User: The target is acylphosphatase from Synechococcaceae.

Target sequence: MEHGNDPRQLDPSPLGWLPDDPLTTQPRRKTLQGGRELRTNEPRTGEIIERWRLVVEGSVQGVGYREACRGRARELSLSGWVRNTTTGAVQIEAEGRIGSLSDLRIWCEHGPSSARVTQVTSHQIPLTGDDWFEIRR

Starting binder: QHFSFGALASMSPEEKRELLELVRNEDDVMRIFMKAYKYLRRRGMEEEVRELEEFRREMKKEGVSGEEFYRELEEVLSAQ

Computed backbone of the complex, before any changes:
């Protein structure tokens, strides 16, 4: 979508993202076909489901990162989990549509306002079929 | 399996050059995809984003390296 907004102004707190901004997914996708039967490796037409592991490094623990991440992941209709690691990082596994996963990763580059993110890495992993997004220990 | 990448191919020469420069020296498919995704999303190029997602899906089926992913993307952007 390209209208009067200038994408080049989308810096760390993209409040200027458009109302239909893909990074701000509507939460009304909870109407599930077959109760998350999409966990097979066989994608349905128009739906590509993957699972990604993300590792977020920086000053990211003790700043509300996990809670903010859960909120964002749920807005994007992703399942999975987020946890702190013993090395000071935040580790995430998220499962859902590629666009939502990509949008979550972009959000992870900033996190909540108290976070100072220095690096985000991600890679695809096998599906596990979580039903919801939760904080884990 | 017929896949059309018409929106990507129809990007302006300047946009194509900018996108390819962002990803030229990447050797990892995820990094290439995310840089391209971010470029297109920032510019509100929704159809191109959808095509990039499909392109990645097709390249994943083939198990391509980052170098192959880059070359195939360059080829799509050069199509008429």
């Amino acid at each position: 979508m390209e209208h009067g907004n200038d994408p080049r102004q989308l810096d760390p707190s993209p409040l200027g993202w458009l109302p239909d901004d893909p990074l701000t997914t509507q939460p009304r996708r909870k109407t599930l076909q077959g109760g998350r039967e999409l966990r097979t490796n066989e994608p349905r037409t128009g739906e590509i489901i993957e699972r990604w592991r993300l590792v977020v490094e920086g000053s990211v623990q003790g700043v509300g990162y996990r809670e903010a991440c859960r909120g964002r992941a749920r807005e994007l209709s992703l399942s999975g989990w987020v946890r702190n690691t013993t090395t000071g990082a935040v580790q995430i596994e998220a499962e859902g549509r590629i666009g939502s996963l990509s949008d979550l990763r972009i959000w992870c580059e900033h996190g909540p306002s108290s976070a100072r993110v220095t690096q985000v890495t991600s890679h695809q992993i096998p599906l596990t079929g979580d039903d919801w997004f939760e904080i884990r220990r | 399996q017929h896949f059309s990448f018409g929106a990507l191919a129809s990007m302006s020469p300047e946009e194509k050059r900018e996108l390819l420069e962002l990803v030229r020296n990447e050797d990892d498919v995820m990094r290439i995809f995310m840089k391209a995704y971010k470029y297109l999303r920032r510019r509100g190029m929704e159809e191109e984003v959808r095509e990039l997602e499909e392109f990645r899906r097709e390249m994943k089926k083939e198990g391509v390296s980052g170098e192959e992913f880059y070359r195939e993307l360059e080829e799509v952007l050069s199509a008429q």

Expert: All structures and effects on binding here come from a computer model rather than from measurement.

User: What does E53I do to the predicted strength of the complex?

Expert: Strengthens it greatly. Glu53, on the binder's fourth helix, only grazes the target's Ile48, Ile98 and Gly99, whereas Ile53 rests against Ile98. This nonpolar patch probably suits a hydrocarbon side chain better than a carboxylate, which is costly to pull out of water. The variant becomes the incumbent, the design to beat.

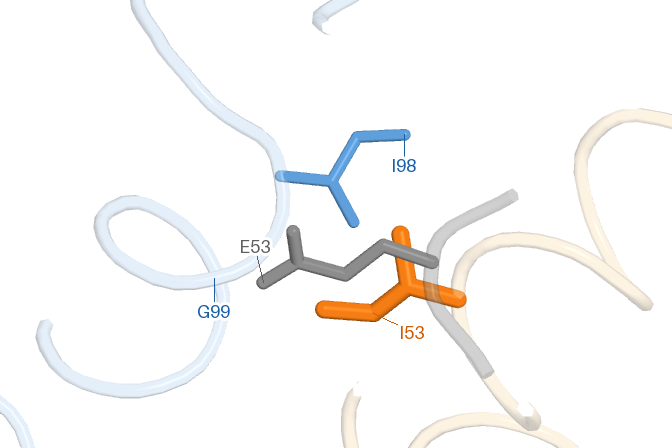
E53I beside the target's Ile98 and Gly99, with the old side chain gray, the new one orange and target residues blue. In every panel, a dashed line is a polar contact in that particular model; the text follows the consensus of the predictions, so the two can differ.

User: Is predicted binding impaired by F3Y together with F33Y?

Expert: Not at all; it's enhanced. The binder's loop position 3 has no lasting target contact with either residue. On the third helix, Phe33 lies against the target's Ile98, while Tyr33 meets Ser102 and hydrogen-bonds to it as the pose adjusts. The added hydroxyl is a plausible cause, though neither swap is tested alone. Both carry forward.

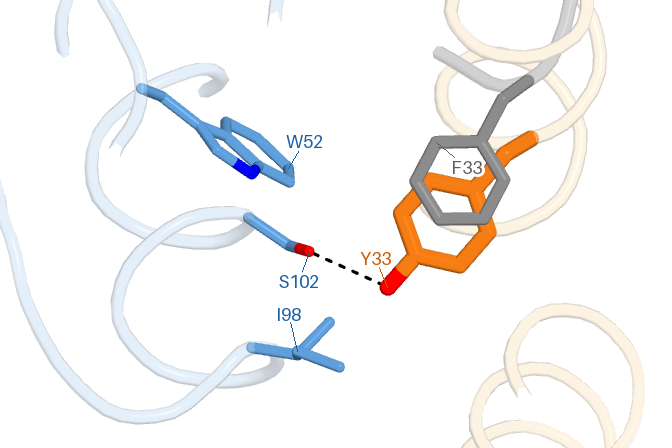
F33Y with the target's Trp52, Ile98 and Ser102.

User: Does the E47R variant represent an improvement in binding to the target?

Expert: No; predicted binding is neither better nor worse. Position 47, on the binder's fourth helix, makes no steady contact as glutamate or arginine, which may be why reversing its charge matters little. The incumbent stays.

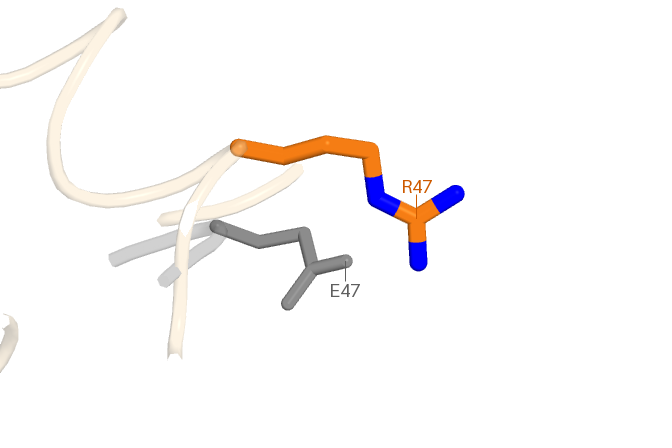
E47R, with no target residue near enough to draw.

User: What do M34V and K60I do to the strength of the complex?

Expert: They're predicted to weaken it. Met34, on the binder's third helix, spans the target's Trp52, Ser102, Arg105 and Ile106; the shorter valine reaches only Arg105. On the fourth helix, Lys60 hydrogen-bonds to the target's Gln124, which isoleucine merely brushes. The pose shifts, and either loss could be responsible. Neither swap is kept.

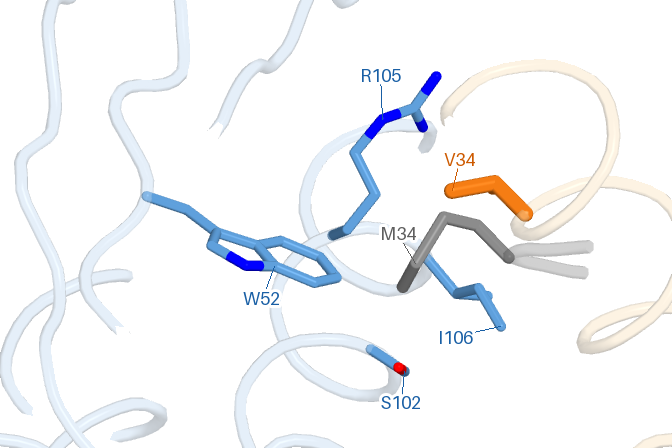
M34V with the target's Trp52, Ser102, Arg105 and Ile106.

User: Is binding impaired by M30Y plus R42I?

Expert: Yes, severely, according to the prediction. Met30, on the binder's third helix, nestles against the target's Trp52 and His123. The variant docks differently: Tyr30 lies against the target's Arg74 and Trp132 and hydrogen-bonds to the Phe133 backbone. Ile42, on the same binder helix, meets the target's Pro22, where Arg42 has no stable partner. These new contacts apparently cannot replace the original arrangement, and the incumbent stands.

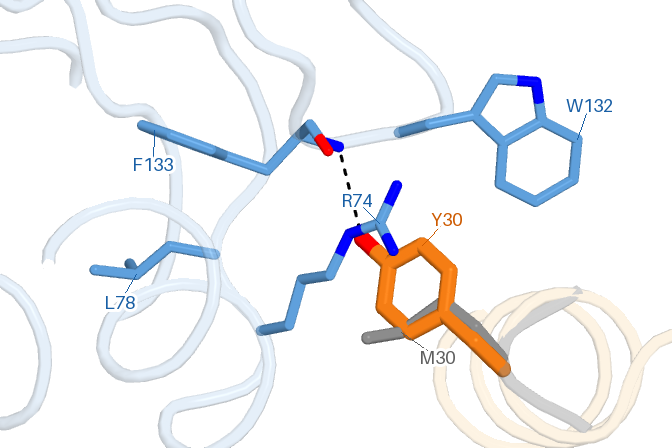
M30Y with the target's Arg74, Leu78, Trp132 and Phe133, the old binder overlaid on the new pose.

User: Does the variant with R43Q and I53Q improve binding?

Expert: No, it's a predicted regression. On the binder's third helix, Gln43 removes a like-charge encounter between Arg43 and the target's Arg8, which should be harmless or helpful. Gln53 still touches the target's Ile98 and adds Thr45 in a shifted pose, but it puts a polar amide on a nonpolar patch. That seems the likelier cost, although the pairing leaves it unproven. Both swaps are dropped.

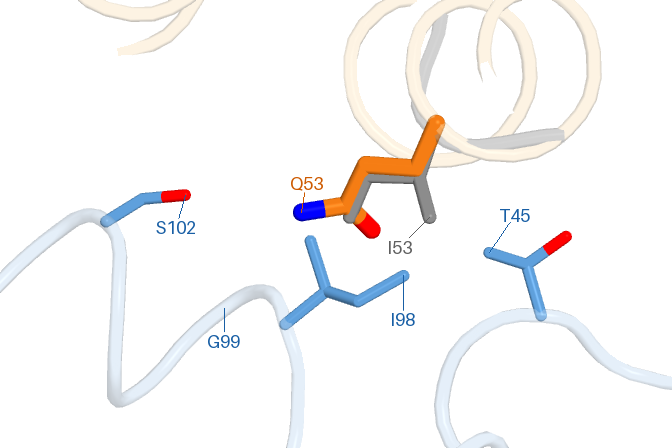
I53Q with the target's Thr45, Ile98, Gly99 and Ser102, the old binder overlaid on the new pose.

User: What do R50E and R57T do to the complex?

Expert: They strengthen it, in the model. Both sit on the binder's fourth helix. Position 50 has no steady target contact before or after, and Thr57 leans on the target's Ile48 just as Arg57 does. The pose moves, but the contacts don't explain the gain or show which swap supplies it. This variant is the new incumbent.

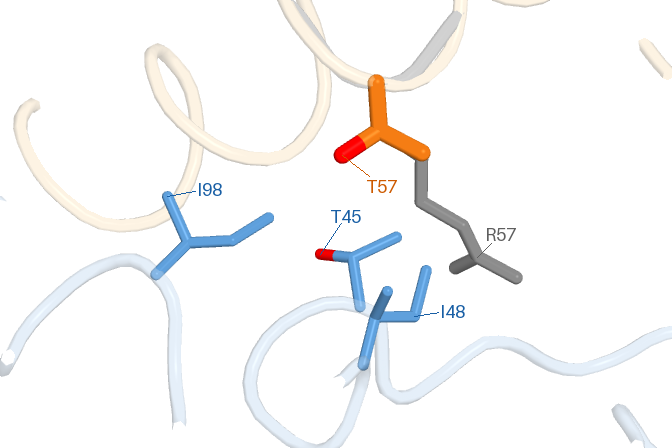
R57T with the target's Thr45, Ile48 and Ile98, the old binder overlaid on the new pose.

User: Is binding impaired by T57Y?

Expert: No, it's predicted to be preserved. The binder's Tyr57 takes over the contact with the target's Ile48, suggesting room for small or large side chains there. As the pose shifts, the binder's Tyr37 loses its packing against the target's Asp103. With no net gain, Thr57 stays.

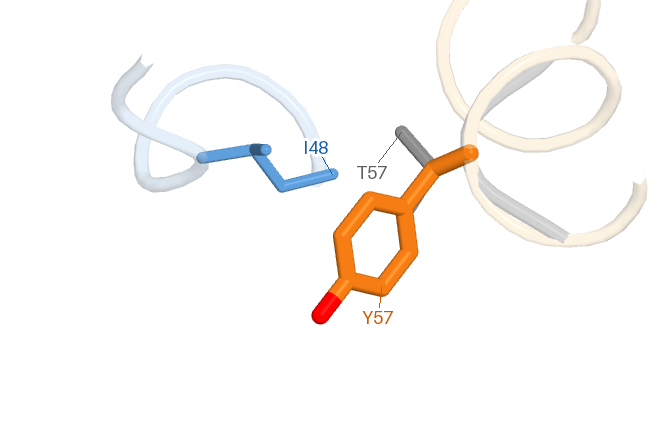
T57Y beside the target's Ile48, the old binder overlaid on the new pose.

User: Does the variant with Q1R and E54N represent an improvement?

Expert: No; computed binding is about level. The binder's first residue has no regular target partner either way. On its fourth helix, Glu54 sits against the target's Thr45, and Asn54 keeps that contact and adds a hydrogen bond in a shifted pose. An exposed hydrogen bond may gain little over bonding to water. The incumbent is unchanged.

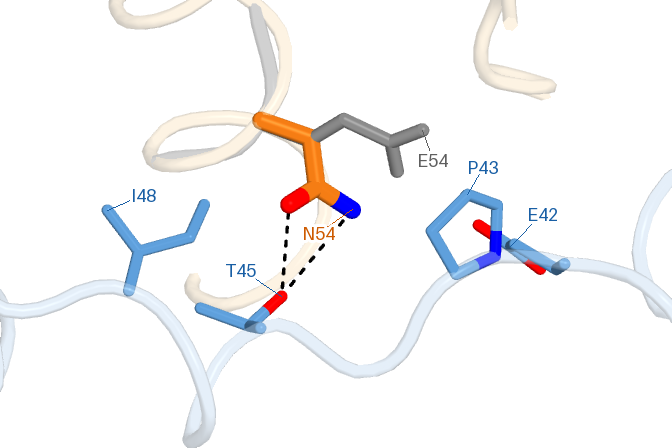
E54N with the target's Glu42, Pro43, Thr45 and Ile48, the old binder overlaid on the new pose.

User: What do Y37G and K38M do to the strength of the complex?

Expert: They weaken it drastically in the prediction, leaving no reliable pose. In the incumbent's third helix, Tyr37 lies across the target's Ser102, Asp103 and Ile106, hydrogen-bonding to Asp103 and the Gly99 backbone. Neighboring Lys38 rests on the target's Ile106 and forms a salt bridge with Glu109. Glycine has no side chain and tends to destabilize helices, and methionine has no charge, so both swaps could contribute. Neither is kept.

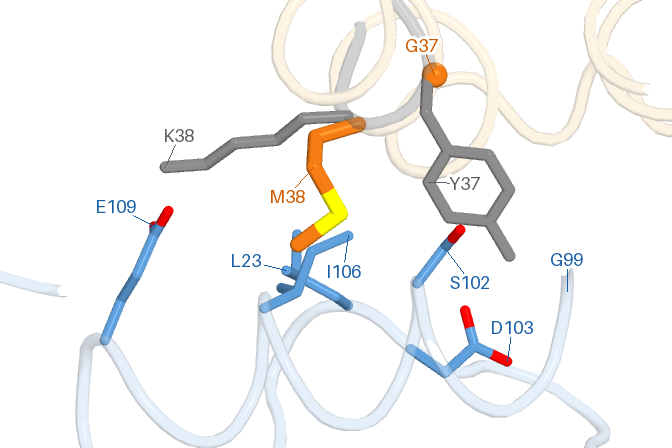
Y37G and K38M with the target's Leu23, Gly99, Ser102, Asp103, Ile106 and Glu109, the variant overlaid on the earlier pose.

User: Is binding impaired by M30Y on its own?

Expert: Yes, the predicted loss is large even without R42I. The binder's Tyr30 keeps the target's Trp52 but trades His123 for Ser122, to which it hydrogen-bonds, and the pose shifts. A rigid ring may fit poorly where flexible methionine can adapt. The incumbent keeps Met30.

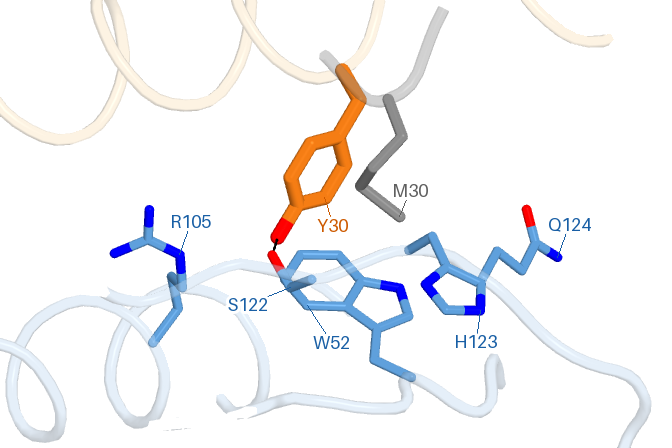
M30Y with the target's Trp52, Arg105, Ser122, His123 and Gln124.

User: Does the M30L variant represent an improvement?

Expert: No, a large predicted regression. The binder's Leu30 loses the target's Trp52 and His123 and only skims Ser122 as the pose moves. Leucine is hydrophobic and close to methionine in size, so the site seems to depend on shape, favoring a slender, unbranched chain over either a branch or a ring. Met30 stays.

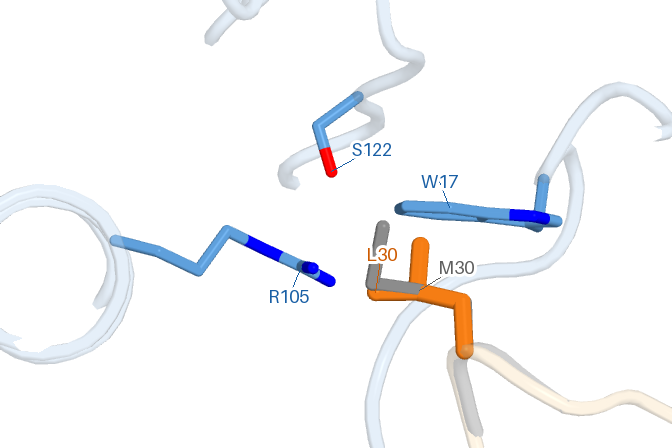
M30L with the target's Trp17, Arg105 and Ser122, the old binder overlaid on the new pose.

User: What do Y37L and I53E do to the complex?

Expert: They sharply weaken predicted binding, and the model cannot place the binder with confidence. Leucine at binder position 37 cannot make tyrosine's hydrogen bonds to the target's Gly99 and Asp103, while Glu53 returns a charge to the spot facing the target's Ile98. The starting design docks with Glu53, which hints that losing Tyr37 matters too. The incumbent holds.

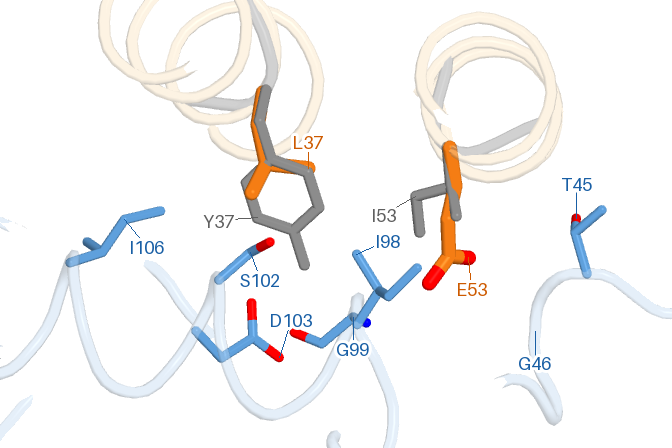
Y37L and I53E with the target's Thr45, Gly46, Ile98, Gly99, Ser102, Asp103 and Ile106, the variant overlaid on the earlier pose.

User: Is binding impaired by K38V with R56L?

Expert: Yes, the model finds it impaired. The binder's Val38 still touches the target's Ile106 but cannot pair with Glu109. On the binder's fourth helix, Leu56 gives up Arg56's salt bridge to the target's Glu50 and finds no steady replacement. The pose shifts, and the binder's Tyr37 stops packing against the target's Asp103. The lost charge pairs are a likely cause, in unknown shares. Neither swap carries forward.

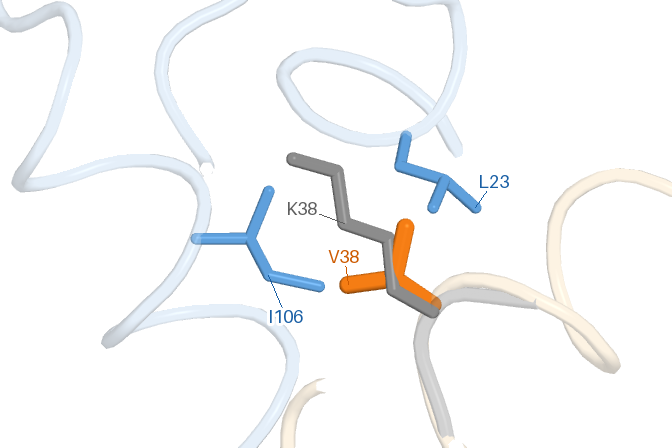
K38V with the target's Leu23 and Ile106, the old binder overlaid on the new pose.

User: Does the variant with Q1S and M34Q improve binding?

Expert: No, predicted binding falls. Binder position 1 again has no lasting contact. Gln34 keeps the target's Ser102 and Arg105 and hydrogen-bonds to the Ser102 backbone, but loses Trp52 and Ile106. In the shifted pose, the binder's Tyr33 also loses its packing on Ser102. Like valine, glutamine misses both hydrophobic partners, which suggests that position 34 needs reach and nonpolar character together. The incumbent remains.

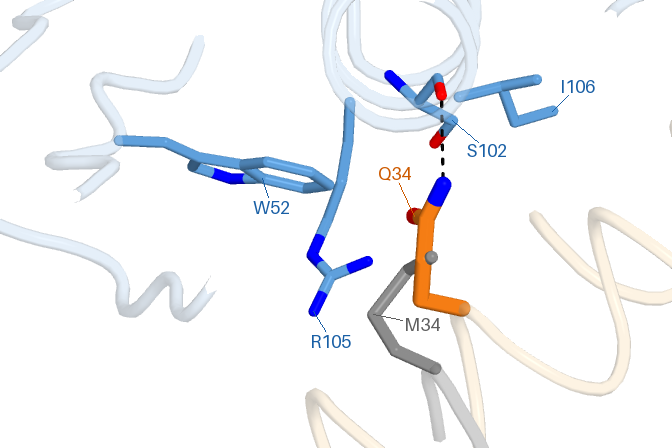
M34Q with the target's Trp52, Ser102, Arg105 and Ile106.

User: What do R56M and K60R do to the strength of the complex?

Expert: They lower its predicted strength. The binder's Met56 settles against the target's Ile98 in place of the salt bridge to Glu50. The binder's Arg60 picks up that bridge while hydrogen-bonding to and resting on the target's Gln124. However, the pose shifts and the binder's Tyr37 loses its packing on the target's Asp103. The contacts don't clearly explain the decline, though a bridge from position 60 may not substitute for one from 56. Both swaps are set aside.

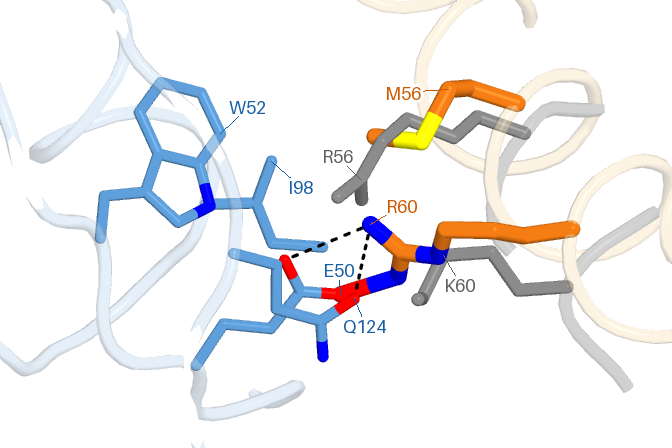
R56M and K60R with the target's Glu50, Trp52, Ile98 and Gln124.

User: Is binding impaired by K60N?

Expert: No, it's expected to be preserved. Despite a shift in pose, the binder's Asn60 hydrogen-bonds to the target's Gln124 as Lys60 does, suggesting that this contact needs no positive charge. The incumbent keeps Lys60.

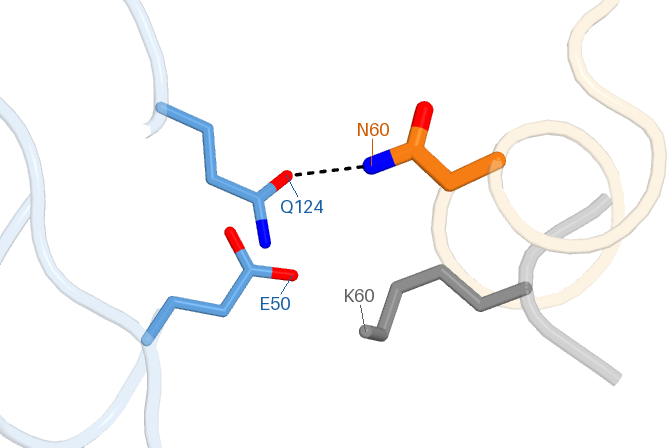
K60N with the target's Glu50 and Gln124.

User: Which design comes out best overall?

Expert: The one carrying F3Y, F33Y, R50E, E53I and R57T. It is predicted to bind far better than the start, with a confidently modelled interface.

Its sequence is: QHYSFGALASMSPEEKRELLELVRNEDDVMRIYMKAYKYLRRRGMEEEVEELIEFRTEMKKEGVSGEEFYRELEEVLSAQ

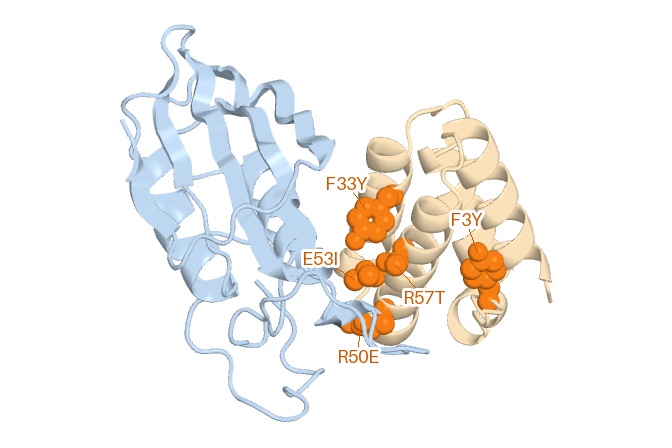
The whole final complex, with the target pale blue, the binder pale orange and side chains that differ from the start as orange spheres.

User: What does this target want from a binder?

Expert: The predictions favor nonpolar packing bordered by hydrogen bonds and salt bridges, supplied by the binder's third and fourth helices. The clearest preferences, each isolated by a single swap, are methionine at 30, against the target's Trp52 and His123, and isoleucine rather than glutamate at 53, against the target's Ile98.

Paired swaps point to a long nonpolar Met34 reaching the target's Trp52 and Ile106, and to Tyr33 and Tyr37 offering hydroxyls along the target helix bearing Gly99, Ser102 and Asp103. They also favor positive Lys38 and Arg56 opposite the target's Glu109 and Glu50. The binder's Arg41 pairs with the target's Asp103 but is never varied. Binder positions 54, 57 and 60 look more forgiving, accepting asparagine, tyrosine and asparagine respectively.

The predictions argue against branched or aromatic replacements for Met30, short or polar residues at 34, polar residues at 53, and giving up Tyr37 or the salt bridges from 38 and 56. In these models, a new hydrogen bond does not make up for lost nonpolar fit.